# Editing a minibinder against a HigA family antidote protein

Target, a HigA family addiction module antidote protein from Dyella (possibly one domain of it): MQLDNTAPLRDPGVVLRDDYLRPLAWSTRDLAQSSGVPAWLLRRIMKGAPLHAEEAFRLGVALRTSPFYWLALQARYDLWRFECELAQD

Starting design, a 67-residue minibinder: MSRRRRRRRRRRRIRRIALRLADRLERDMIVLLALARRRGMPPDAGIEDVLDLYEELLEKVDRYRPP

Computed backbone of the complex, before any changes:
Amino acid sequence: MQLDNTAPLRDPGVVLRDDYLRPLAWSTRDLAQSSGVPAWLLRRIMKGAPLHAEEAFRLGVALRTSPFYWLALQARYDLWRFECELAQD
Amino acid sequence: MSRRRRRRRRRRRIRRIALRLADRLERDMIVLLALARRRGMPPDAGIEDVLDLYEELLEKVDRYRPP
């Protein structure tokens, strides 16, 4: 759930868990079987590890999204974190 | 440490981070396009979002370029 007054941008792992797996009632194992992404890697992504082109492709196919959607989510999150760094003295 | 030296170190760090992110995104775009082509998937509009983000990163690299 997004926080109202200080809500950070959600990383792709949070989006994957909250917007796809939970509404579909899928386990991490279900997604691993459907996408071909190893379960250990999916768990790391959901804990905040970055995803890259191969995961973006496989998730796009499995979840019927554009593969570029996942890459854009990662890039938006990285840029948001970068902007937070720019706000520091 | 002087304010001038801290500002110069900060600018270099910011530019380095932006370059690293831009390089990573570019590599991922190239790999993803290659994967899609190998599987016969047509290009889709989602790439425009990625390109917009890539351009934004390059603008930050330019902004923090040494004079």
């Amino acid at each position: 759930m997004q926080l109202d007054n200080t809500a950070p941008l959600r990383d792709p792992g949070v989006v994957l868990r909250d917007d796809y797996l939970r509404p579909l009632a899928w386990s991490t194992r279900d997604l691993a079987q459907s996408s071909g992404v190893p379960a250990w890697l999916l768990r790391r992504i959901m804990k905040g590890a970055p995803l890259h082109a191969e995961e973006a492709f496989r998730l796009g196919v499995a979840l019927r999204t554009s593969p570029f959607y996942w890459l854009a989510l990662q890039a938006r999150y990285d840029l948001w974190r970068f902007e937070c760094e720019l706000a520091q003295d | 440490m002087s304010r001038r030296r801290r500002r110069r170190r900060r600018r270099r760090r910011i530019r380095r981070i932006a370059l690293r992110l831009a390089d990573r995104l570019e590599r991922d775009m190239i790999v993803l396009l290659a994967l899609a082509r190998r599987r016969g998937m047509p290009p889709d509009a989602g790439i425009e979002d990625v390109l917009d983000l890539y351009e934004e990163l390059l603008e930050k690299v330019d902004r923090y370029r040494p004079p």

The site is a mostly helical surface of the target, spanning His52 to Asp89, which the binder meets with two helices and their connecting loop. All structures here are computed, and each outcome reflects how a prediction model scores the interface, not a measurement. The starting design is the first running best.

## Step 1: D28L

Problem: What happens when leucine replaces Asp28 in the binder's first helix?

Solution: The variant is far inferior by the score. Asp28 hydrogen-bonds to the target's His52 and Ala53 backbone, and packs against both and Leu71. With leucine, the model cannot place the binder confidently. Losing those hydrogen bonds is a plausible cause.

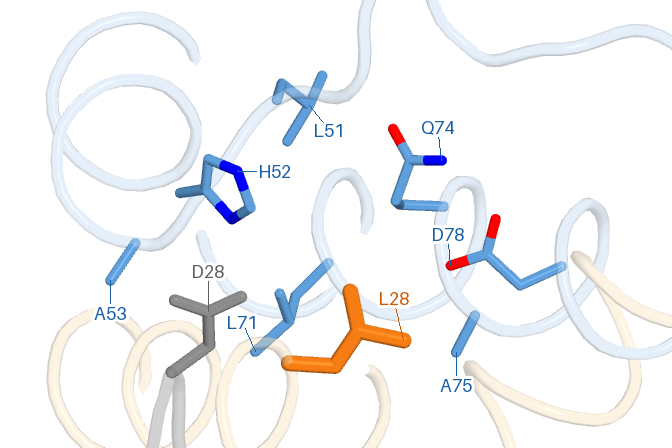
D28L laid onto the earlier design's pose near target His52, Ala53 and Leu71, with the old side chain gray, the new one orange and target residues blue. These views use one predicted model apiece and draw its polar contacts as dashes; the text counts only contacts that most of the models share.

## Step 2: L32Y

Problem: How does tyrosine fare in place of Leu32, one turn further along?

Solution: By the score, it is far inferior. Leu32 nestles among the target's Phe57, Pro67, Phe68 and Leu71. Tyrosine keeps all but Leu71, while binder Leu25 also loses Leu71 and binder Leu33 loses Phe68. The larger, polar-tipped ring probably fits this hydrophobic patch poorly and displaces its neighbors.

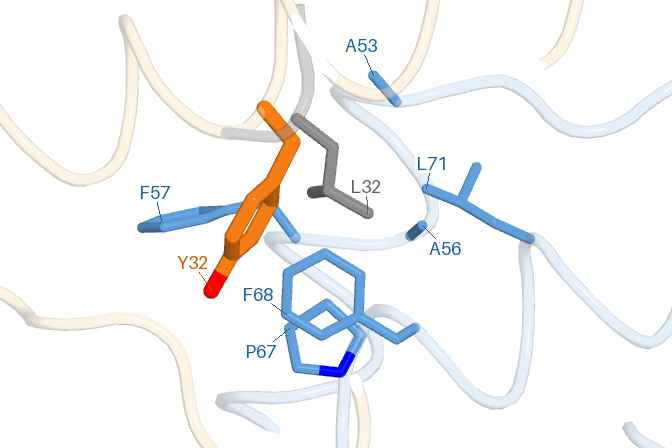
L32Y with target Phe57, Pro67, Phe68 and Leu71.

## Step 3: R13K

Problem: Does it matter whether lysine or arginine occupies position 13 of the first helix?

Solution: The two are about level by the score. Arg13 lies against the target's Glu85 and forms a salt bridge with it, whereas lysine makes no lasting target contact. The bridge appears dispensable.

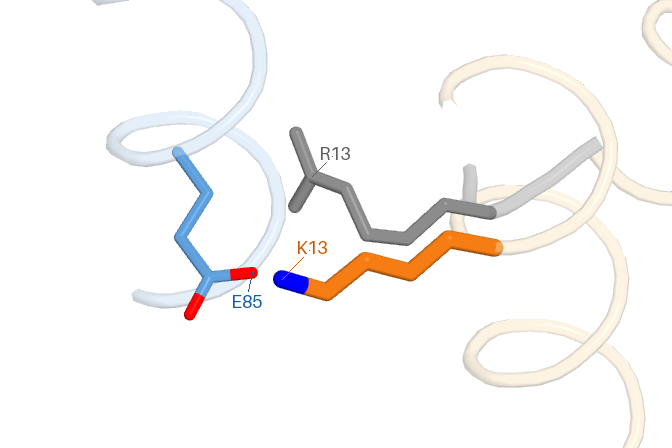
R13K with target Glu85.

## Step 4: L21H

Problem: What follows from putting a polar histidine at Leu21, midway along the first helix?

Solution: The score is essentially unchanged. Both side chains rest against the target's Asp78, a charged neighbor that probably has little need of a hydrophobic partner.

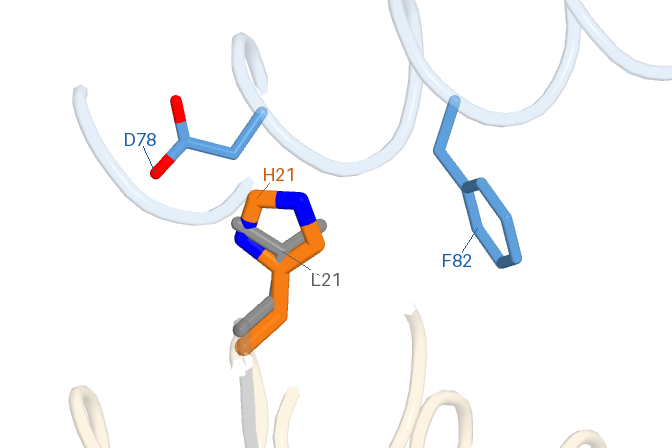
L21H with target Asp78 and Phe82.

## Step 5: L25I

Problem: How does Leu25 in the first helix compare with its isomer, isoleucine?

Solution: Isoleucine is inferior by the score. Leucine touches the target's Leu71 and Ala75, but isoleucine, which branches nearer the backbone, reaches only Ala75. Elsewhere, binder Asp49 loses its salt bridge to target Arg76, while binder Arg10 and Lys60 gain contacts. The lost Leu71 packing is a likely cause.

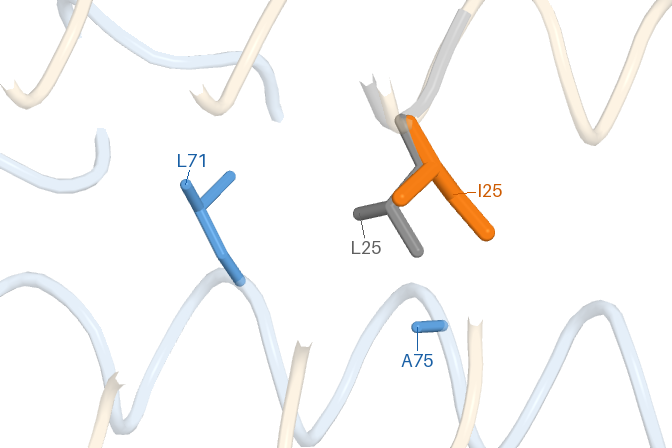
L25I with target Leu71 and Ala75.

## Step 6: I47P

Problem: What does proline do in place of Ile47, early in the second helix?

Solution: It leaves the design far inferior by the score. Ile47 packs against the target's Phe68, and the proline variant has no reliably predicted placement. Proline restricts the backbone and lacks an amide hydrogen, so it may disturb the helix as well as this contact.

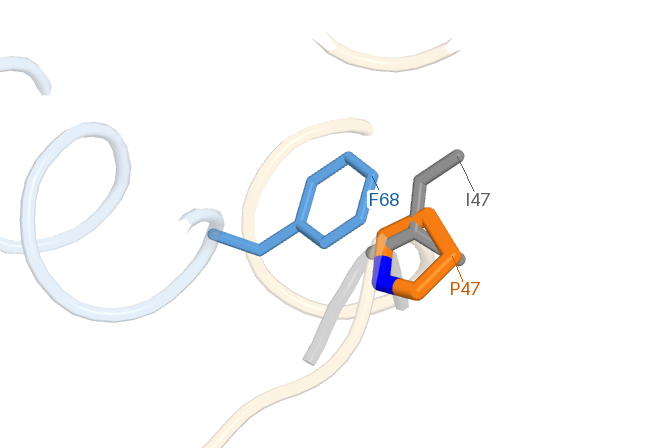
I47P with target Phe68.

## Step 7: D49W

Problem: What is the effect of a bulky tryptophan at Asp49 in the second helix?

Solution: The variant scores about the same. Aspartate's salt bridge to the target's Arg76 gives way to packing against target Tyr69, and binder Asp44 gains packing on target Ser66. Either the changes offset each other or the bridge matters little.

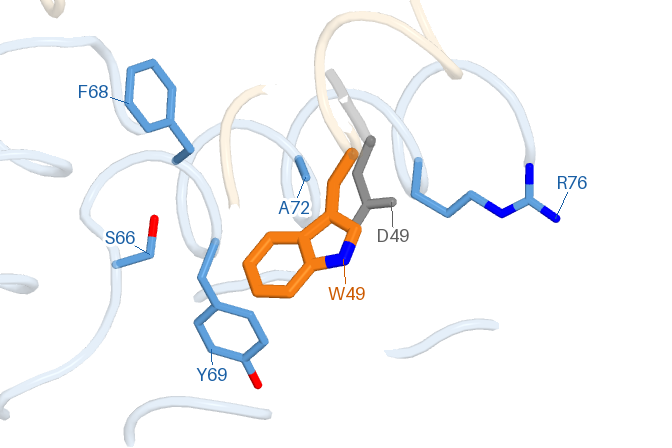
D49W with target Ser66, Tyr69 and Arg76.

## Step 8: D44M

Problem: How does the design respond to methionine at Asp44, in the connecting loop?

Solution: The score hardly moves. Asp44 hydrogen-bonds to the target's Ser66, whereas methionine lies against Pro67 and Phe68. The backbone of binder Ala45 picks up a hydrogen bond to Ser66, perhaps compensating. Binder Arg13 and Leu21 also gain contacts, with no net benefit.

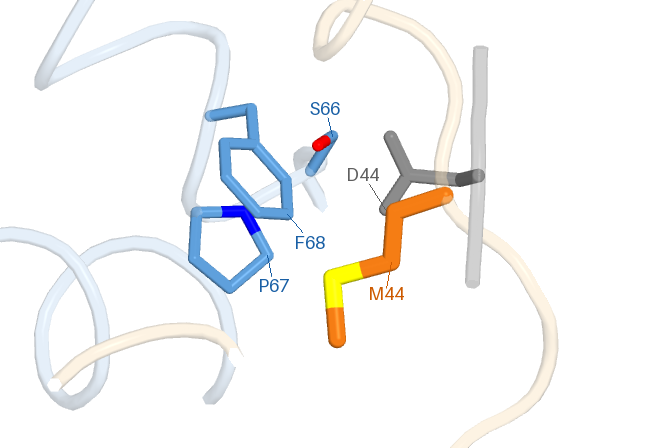
D44M with target Ser66, Pro67 and Phe68.

## Step 9: D44L

Problem: What about a branched leucine at that same loop position?

Solution: It is on a par with the running best by the score. Leucine also trades the Ser66 bond for packing on the target's Pro67 and Phe68, and binder Ala45 again bonds to Ser66. The loop seems to accommodate either polar or hydrophobic contact.

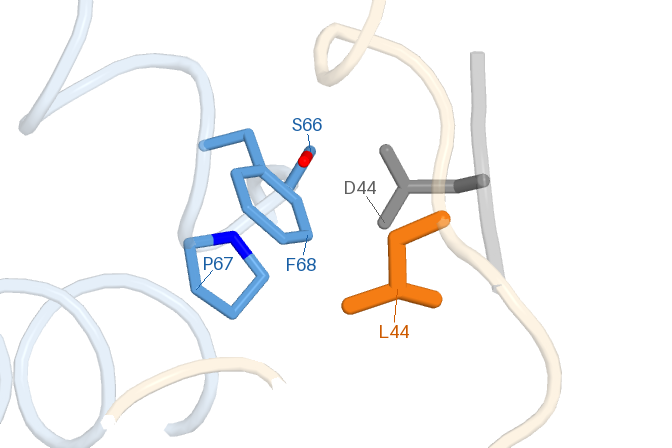
D44L with target Ser66, Pro67 and Phe68.

## Step 10: R24I

Problem: What comes of exchanging Arg24 in the first helix for isoleucine?

Solution: The score shows no real difference. Arginine leans on the target's His52, which the shorter isoleucine only grazes. That packing seems to contribute little.

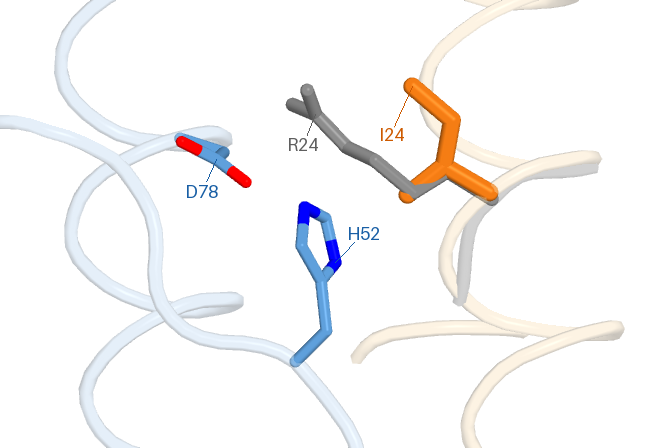
R24I with target His52 and Asp78.

## Step 11: L35M

Problem: How does methionine perform at Leu35, late in the first helix?

Solution: It roughly matches leucine by the score. Both pack against the target's Glu54 and Phe57, so a flexible hydrophobic chain of similar size evidently does the same job.

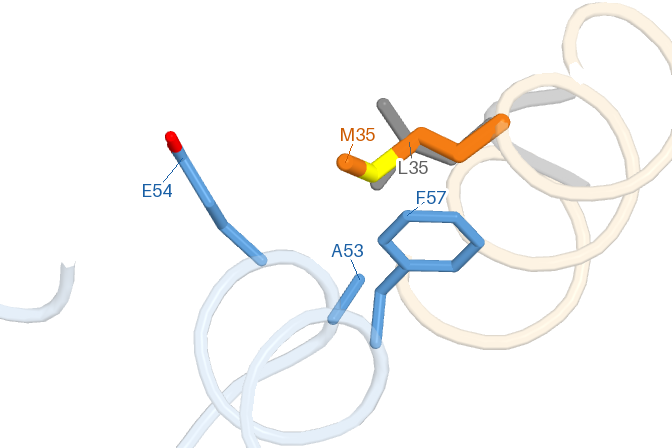
L35M with target Glu54 and Phe57.

## Step 12: I47V

Problem: What happens when the binder's Ile47 is shortened to valine?

Solution: The designs are comparable by the score. Valine preserves the contact with the target's Phe68. This suggests that proline's trouble in step 6 lies in its backbone constraints more than its smaller size.

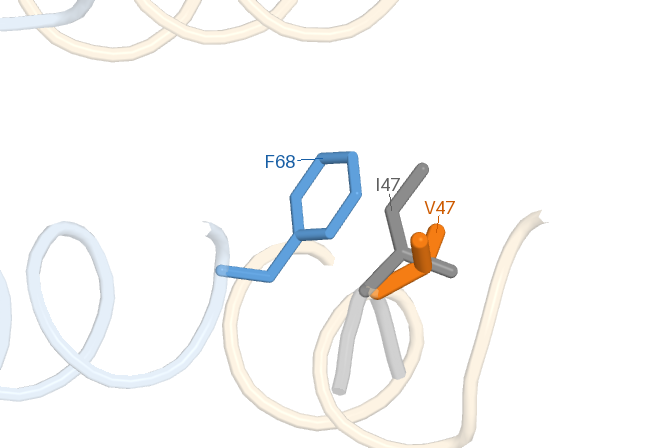
I47V with target Phe68.

## Step 13: R13Y

Problem: How does an uncharged, aromatic tyrosine fare at the binder's Arg13?

Solution: The score stays about where it is. Tyrosine merely brushes the target's Glu85 and cannot form arginine's salt bridge. As with lysine, giving up that bridge carries no evident cost.

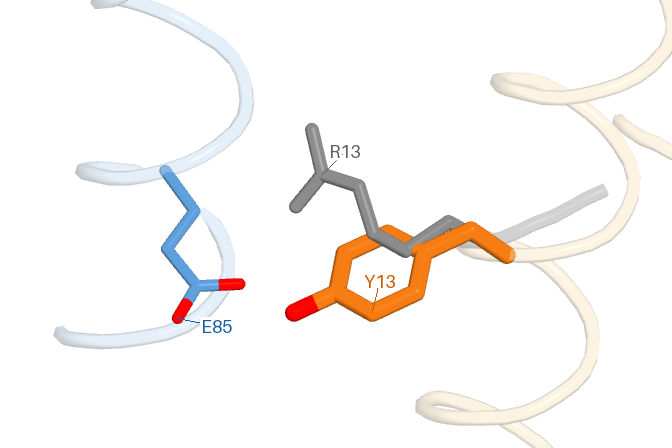
R13Y with target Glu85.

## Step 14: E56R

Problem: What results from reversing the charge of Glu56 in the second helix?

Solution: The variant is superior by the score and becomes the running best. Glu56 packs on the target's Leu79 but sits near the similarly charged Glu83. Arginine keeps the packing and forms a salt bridge with Glu83, and binder Asp44 gains contact with target Phe68. Turning repulsion into attraction probably explains the gain.

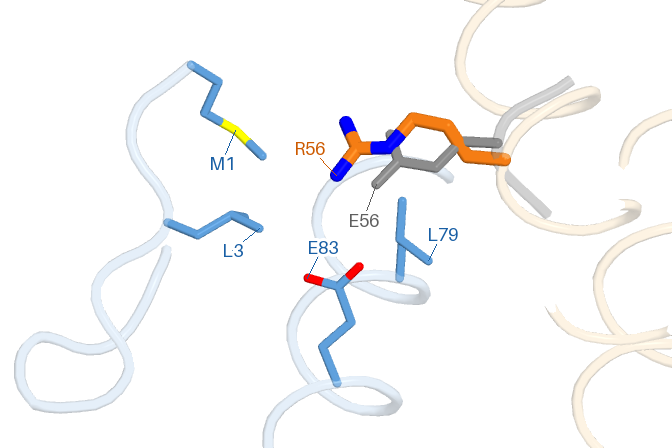
E56R with target Leu79 and Glu83.

## Step 15: D28R

Problem: With E56R carried forward, what does arginine do at the binder's Asp28?

Solution: It is about even with the running best by the score. Arginine gives up the target's Ala53 but still hydrogen-bonds to His52, packs on Leu71 and adds a salt bridge to Asp78. Binder Arg13, Arg24 and Met41 each lose a contact. Set beside step 1, this suggests that hydrogen bonding here matters more than the sign of the charge.

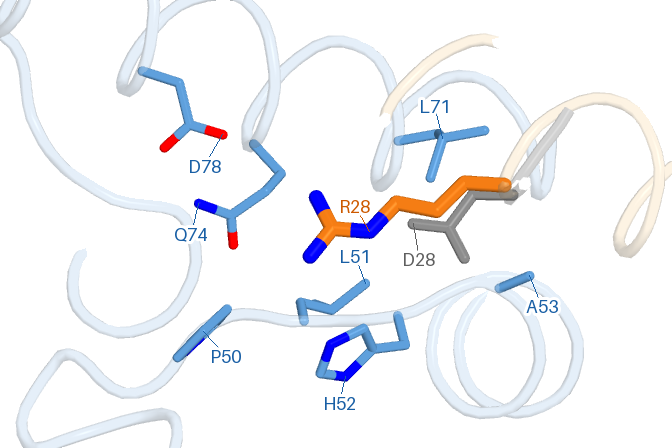
D28R with target His52, Ala53, Leu71 and Asp78.

## Step 16: L25I

Problem: How does isoleucine at binder position 25 behave in the design carrying E56R?

Solution: The score rates it inferior here too. It again keeps the target's Ala75 and loses Leu71. Binder Asp44 and Val50 lose target Phe68, while binder Arg24, Met29 and Leu57 gain contacts. These side effects differ from those in step 5, which strengthens the case that reaching Leu71 is what counts.

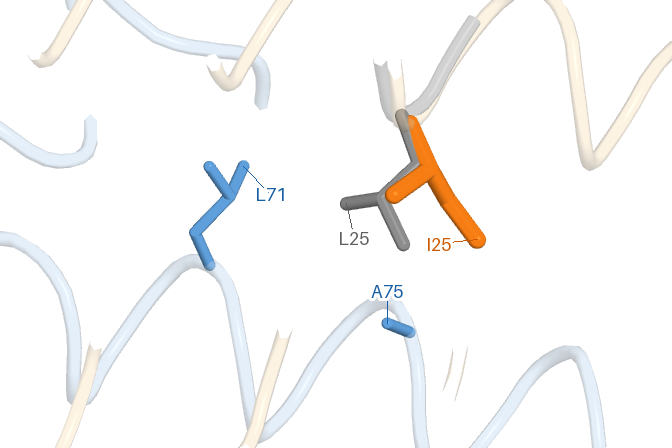
L25I with target Leu71 and Ala75.

## Step 17: K60Y

Problem: What is the effect of tyrosine at Lys60, further along the second helix?

Solution: It is superior by the score, and the running best now carries both E56R and K60Y. Lysine packs against the target's Phe82, Glu83 and Leu86, with a salt bridge to Glu83. Tyrosine keeps that packing, adds Leu79 and hydrogen-bonds to Glu83 instead. Binder Leu57 also gains Leu79, while binder Arg13 loses its bridge to target Glu85. The ring probably covers this hydrophobic surface better while its hydroxyl retains a polar link.

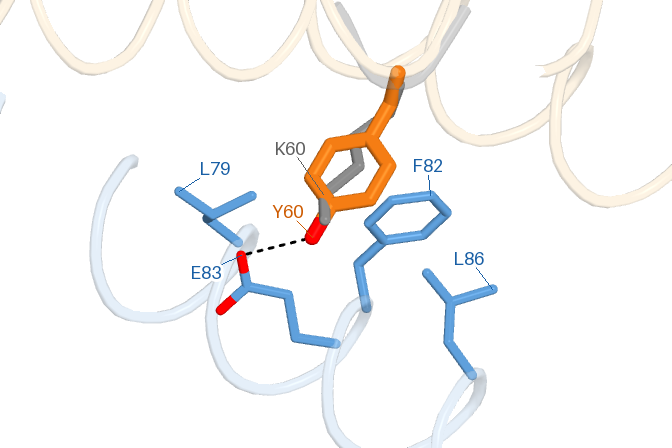
K60Y with target Leu79, Phe82, Glu83 and Leu86.

## What this target wants from a binder

The best design overall carries only E56R and K60Y. It is far superior to the start by the score, and its interface is confidently predicted.

Final sequence: MSRRRRRRRRRRRIRRIALRLADRLERDMIVLLALARRRGMPPDAGIEDVLDLYERLLEYVDRYRPP

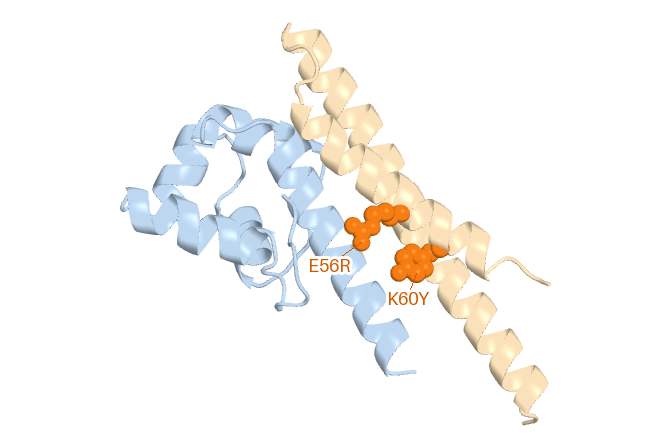
The final complex, with the target pale blue, the binder pale orange and the side chains that differ from the start as orange spheres.

The predictions favor close hydrophobic packing on the target's Phe57, Pro67, Phe68 and Leu71, supplied by leucine at binder positions 25 and 32 and isoleucine or valine at 47. Beside this patch, they favor a side chain at binder position 28 that can hydrogen-bond to target His52, either aspartate or arginine.

Around the target's Leu79, Phe82, Glu83 and Leu86, they favor side chains that combine packing with a polar partner for Glu83: arginine at binder position 56 and tyrosine at 60. Binder Ile14, Ile17 and Ala18 also cover target Phe82, though no edit tests them.

Binder positions 13, 21, 24, 35, 44 and 49 tolerate the substitutions tried, without predicted gain. The predictions argue against isoleucine at 25, leucine at 28, tyrosine at 32, proline at 47 and a negative charge at 56 facing the target's Glu83.